# Fitting a helical minibinder to a Sphingobacteriaceae lipoprotein

The binder covers a mostly helical surface of a Sphingobacteriaceae lipoprotein, where a patch of isoleucine, leucine and alanine is bordered by histidines, charged side chains and a short loop.

Target sequence: MLTGTLWSCNNPRHAENKDVSDTSEAKNHQHGQASEKLVLNNGVKWRVDLSTNSNVRNLQEILKKSNNGSGQSLPAYKKTQEDLQHGIDKMIIECKMKGPDHEALHKWLEPLIAQVAELKQASTVPDAASALKAIDAQADLYNQYFEL

Starting binder, 94 residues: QKLTKDEKESFQYILNMLKLAGKLAEELGFDPEEVESFYSRIASKIEKKGLKLKKVISKLTVQKVFIFMDLKESKDLKAFKEDLEDFEEFIDSQ

Binder helix 3 lies across the nonpolar patch, while helix 1 meets its polar edge. All structures and binding changes described here are computed rather than measured. Each mutant is made from, and compared with, the best design so far, called the template. Mutations are always in the binder.

## Mutant 1: S58P/S74T

Both serines belong to helix 3. S58 rests against target A114, while S74 makes no lasting contact. The predicted effect on binding is favorable, and this mutant becomes the template.

The binder shifts, and P58 reaches target A117 and E118 as well as A114, while T74 stays free. The proline ring may suit this alanine-rich surface, but the pair does not reveal which mutation matters.

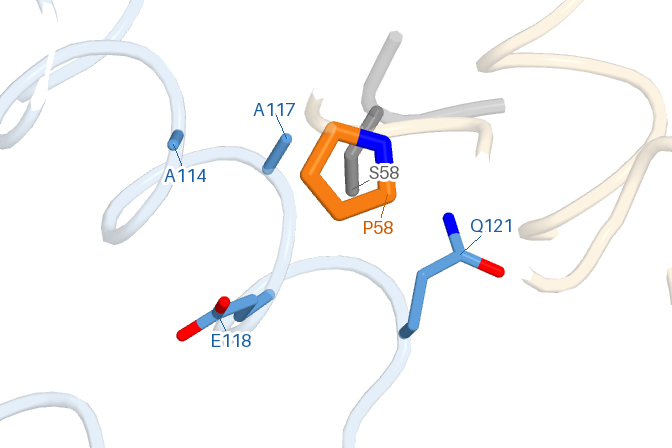
S58P beside target A114, A117, E118 and Q121, with the old side chain gray, the new one orange and target residues blue. Here and below, any dashes link polar atoms that lie close in one sampled model; the text goes by what most predictions agree on, which may be fewer bonds.

## Mutant 2: F66G/F68E/D86A

On helix 3, F66 touches target H31, H106, L109 and E110, and F68 touches target I92. D86, on helix 4, has no steady partner. Versus the template, this mutant is predicted to bind far worse, and it is dropped.

Neither G66 nor E68 holds a contact. In the shifted complex, binder M69 gains target H102, but binder K72 loses its hydrogen bond to target C95. Loss of aromatic packing is the likely cause, and glycine may also weaken the helix.

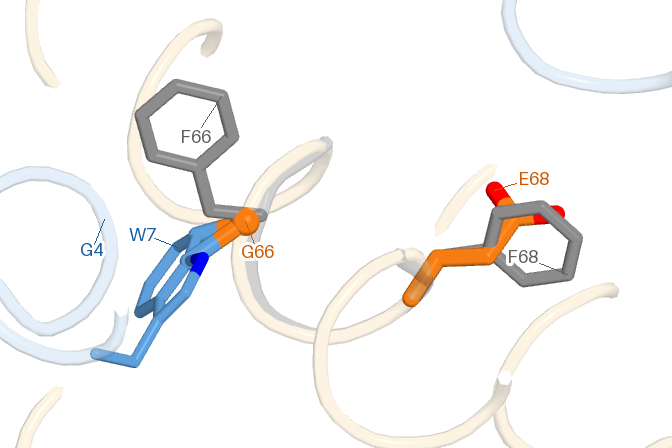
F66G/F68E with target G4 and W7, the old binder overlaid on the new pose.

## Mutant 3: M69Y

M69, on helix 3, sits among target I92, C95, H106 and L109. Introducing tyrosine is expected to lower binding, so methionine stays.

Y69 keeps those neighbors and adds target H102, while the binder moves and its F66 reaches target I113. More contact need not mean a better fit: a rigid ring with a polar tip probably suits this site less than flexible methionine does.

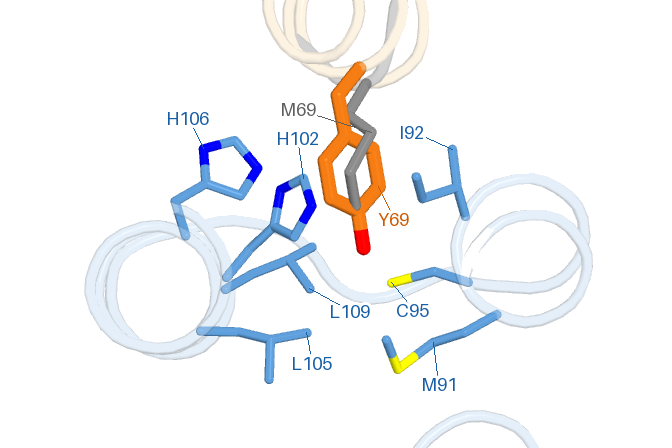
M69Y among target I92, C95, H102, H106 and L109.

## Mutant 4: V65L/E82W/D83F

V65, on helix 3, meets target I92 and I113. On helix 4, E82 has no steady contact and D83 only grazes target H29. In short, the prediction is much worse, and the template stands.

No reliable bound arrangement emerges, so the new contacts are unknown. Leucine may crowd the target isoleucines, or the new aromatics may disturb helix 4.

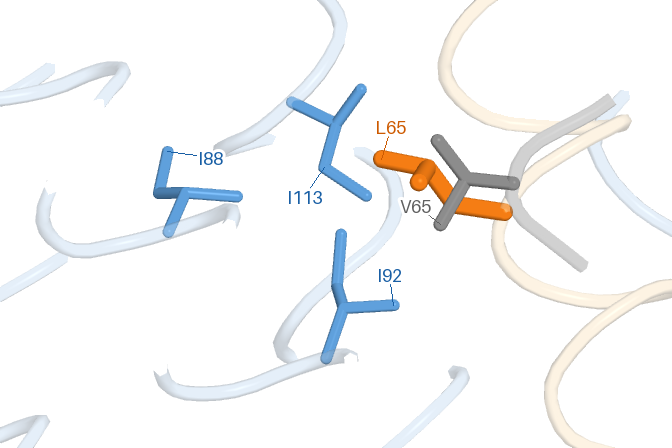
V65L overlaid on the template's pose, with target I88, I92 and I113.

## Mutant 5: D6A/K19E

On helix 1, D6 forms salt bridges with target K78 and K120, whereas K19 has no regular partner. The computed effect on binding is roughly nil, and neither mutation is kept.

A6 still touches target K120, but the salt bridges disappear. They may be worth little because pairing charges at an interface edge costs favorable interactions with water.

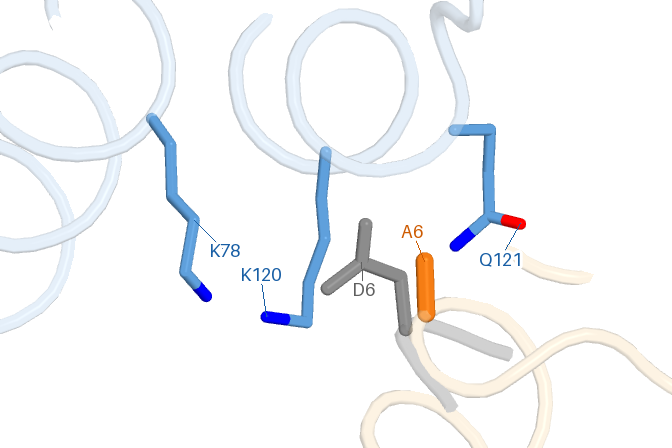
D6A near target K78, K120 and Q121.

## Mutant 6: A79V/E82R

A79 and E82 lie on helix 4, and neither engages the target steadily. Compared with the template, the mutant is modelled to bind about equally well, and it is not adopted.

V79 and R82 also find no partner, which probably explains why added bulk and a reversed charge matter so little.

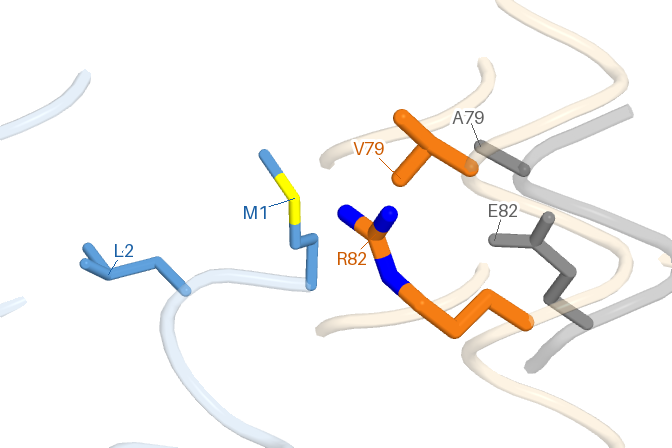
A79V/E82R with target M1 and L2.

## Mutant 7: Y13R/I57S/F66V

Y13, on helix 1, lies against target Q85 and D89 and hydrogen-bonds to them. On helix 3, I57 touches target Q121, and F66 covers target H31, H106, L109 and E110. These mutations are predicted to lower binding sharply and are discarded.

The binder can no longer be placed with confidence. Shrinking two nonpolar side chains and replacing the tyrosine plausibly removes too much packing, although the contributions cannot be separated.

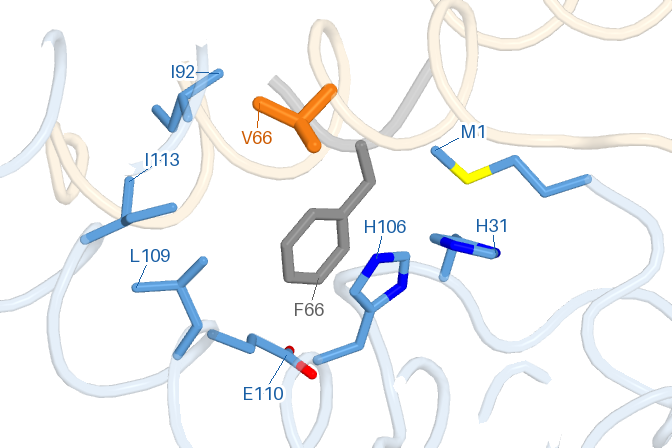
F66V overlaid on the template's pose, near target H31, H106, L109 and E110.

## Mutant 8: E7R/K72T

E7, on helix 1, just brushes target Q121. K72, on helix 3, hydrogen-bonds to the backbone of target I92, I93 and C95. Put briefly, predicted binding is far worse, and the template is unchanged.

The modelled complex is too uncertain to interpret. Lysine can cap the exposed carbonyls where a target helix ends, and threonine is probably too short to do so. A contribution from E7R remains possible.

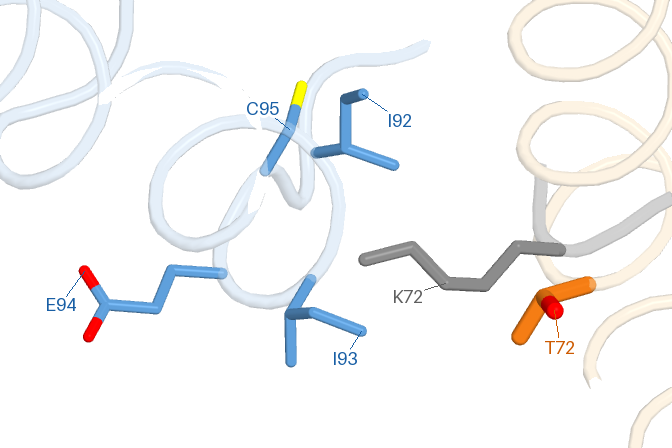
K72T overlaid on the template's pose, with target I92, I93, E94 and C95.

## Mutant 9: D6A

D6, the helix 1 partner of target K78 and K120, now changes alone. Its predicted effect on binding is essentially null, so aspartate remains.

A6 again touches target K120 without salt bridges, and binder F66 gains target I113 as the complex adjusts. Together with mutant 5, this suggests that the bridges are dispensable and that K19E hides no large effect.

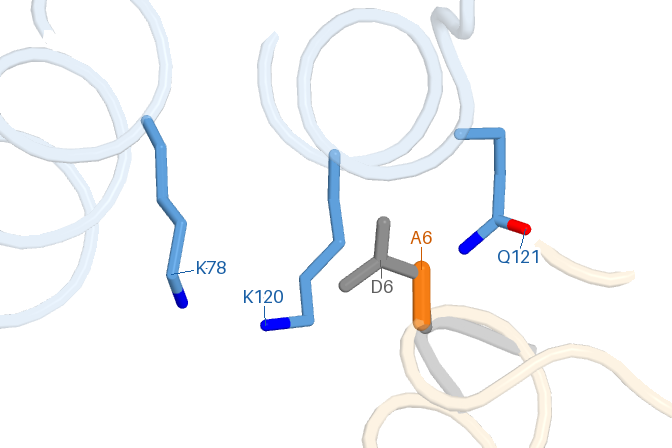
D6A with target K78, K120 and Q121.

## Mutant 10: E33K

E33 sits on helix 2 with no stable target contact. Against the template, E33K is expected to bind about as well, and it is set aside.

K33 is likewise out of contact, presumably too distant for its charge to matter.

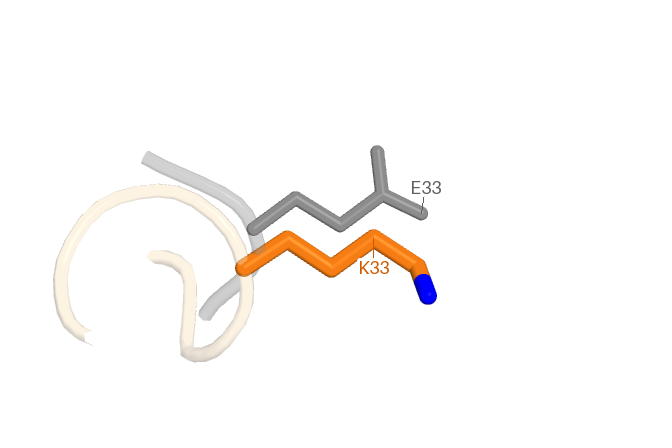
E33K, with no target residue close enough to draw.

## Mutant 11: D70E

D70, on helix 3, hydrogen-bonds to target H31 and H106 and leans on the former. Introducing glutamate is predicted to leave binding about intact, and the template keeps D70.

E70 gives up target H31 but keeps the bond to target H106 and now rests against it. Either acid appears able to serve this histidine.

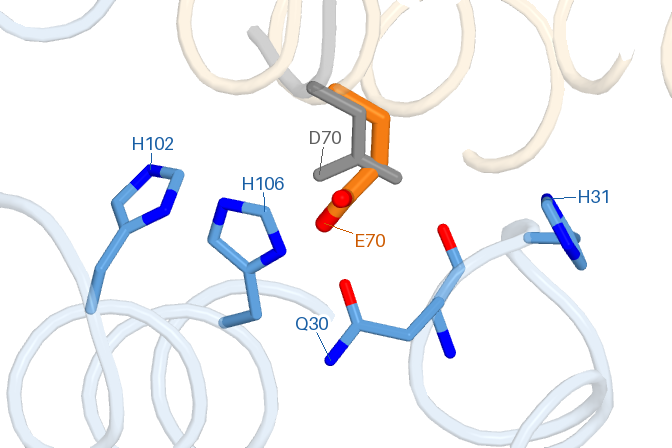
D70E among target Q30, H31, H102 and H106.

## Mutant 12: Y13S/P58Q/F68R

Y13 links helix 1 to target Q85 and D89. On helix 3, P58 meets target A114, A117 and E118, and F68 meets target I92. The computed verdict is much weaker binding, and none of the mutations is retained.

There is no dependable complex to inspect. As in mutants 2 and 7, lost aromatic packing is a plausible cause, and arginine is a poor chemical match for a target isoleucine.

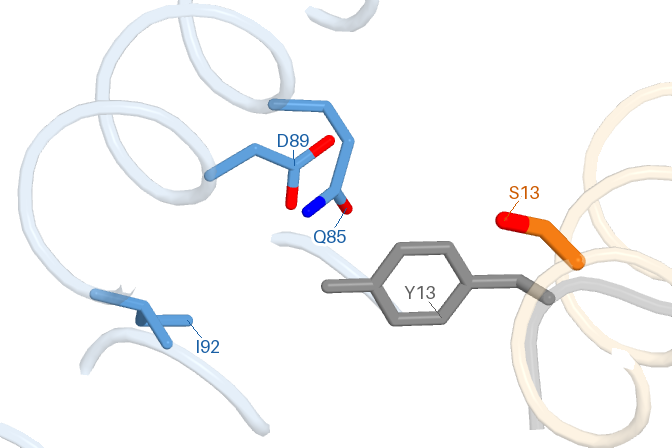
Y13S overlaid on the template's pose, with target Q85, D89 and I92.

## Mutant 13: L28Y/F66M/D86E

F66 contacts target H31, H106, L109 and E110, while L28 on helix 1 and D86 on helix 4 have no steady partners. The modelled effect on binding is favorable, making this mutant the new template.

M66 releases target H31 but holds the rest, and Y28 and E86 remain unengaged. Methionine may adapt better than phenylalanine while offering reach that glycine and valine lack. No mutant changes position 66 alone, however, so the credit is uncertain.

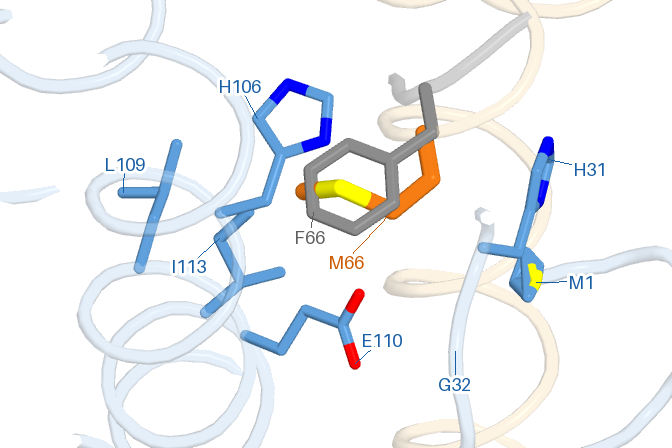
F66M near target H31, H106, L109, E110 and I113.

## Mutant 14: F87Q

F87, on helix 4, makes no persistent contact with the target. Versus the template, F87Q is predicted to bind better, and it is carried forward.

Q87 has no steady partner either, so contacts do not explain the gain. The binder shifts, which could reflect altered packing among its own helices.

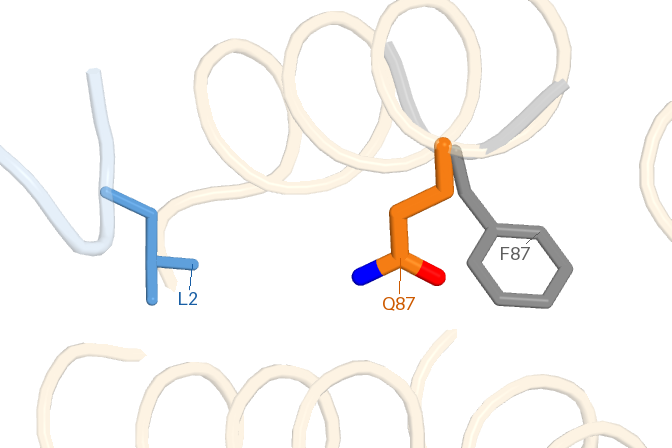
F87Q with target L2.

## Mutant 15: P58S

P58, lying against target A114, A117 and E118, reverts to serine. The reversion is expected to leave binding much the same, so proline stays.

S58 touches only target A114 but hydrogen-bonds to its backbone, perhaps offsetting the lost packing. The gain in mutant 1 may therefore depend on S74T or on the earlier sequence background.

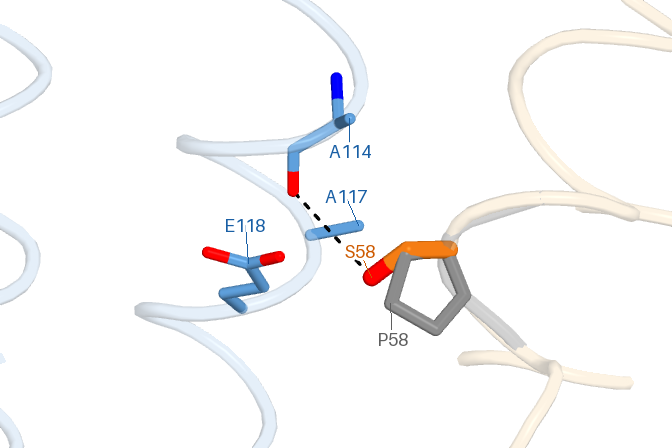
P58S with target A114, A117 and E118, the old binder overlaid on the new pose.

## What this target wants from a binder

The best design is mutant 14, which carries L28Y/S58P/F66M/S74T/D86E/F87Q. It has a confidently modelled interface and is predicted to bind far better than the starting binder.

Final sequence: QKLTKDEKESFQYILNMLKLAGKLAEEYGFDPEEVESFYSRIASKIEKKGLKLKKVIPKLTVQKVMIFMDLKETKDLKAFKEDLEEQEEFIDSQ

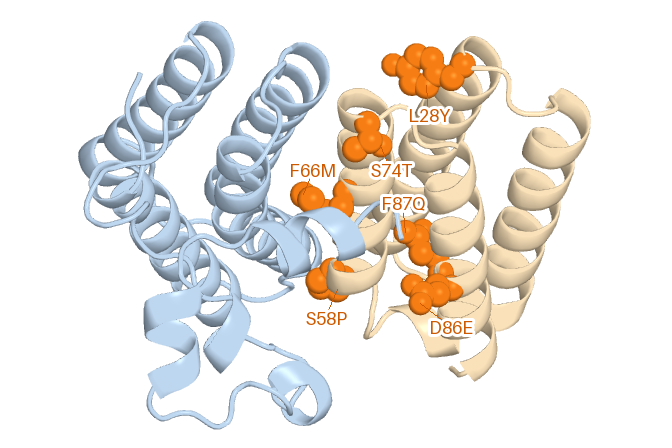
The final complex, with the target pale blue, the binder pale orange and side chains that differ from the start as orange spheres.

The predictions favor a nonpolar face on binder helix 3, where V62, V65, M66, F68 and M69 cover the patch around target I92, L109 and I113. Methionine is preferred to tyrosine at position 69. Support for valine at 65, methionine at 66 and phenylalanine at 68 comes only from combined mutations. The same caution applies to the apparent polar anchors: binder K72, whose long amine-tipped chain reaches the target backbone, and binder Y13, whose phenol meets target Q85 and D89.

Other binder positions are permissive: 6 accepts aspartate or alanine, 58 proline or serine, and 70 either acid. Charge reversals at 19, 33 and 82 bring little, yet glutamine at 87 is favored without any steady contact. The predictions chiefly discourage combinations that strip, charge or crowd the nonpolar face, or that replace Y13 or K72.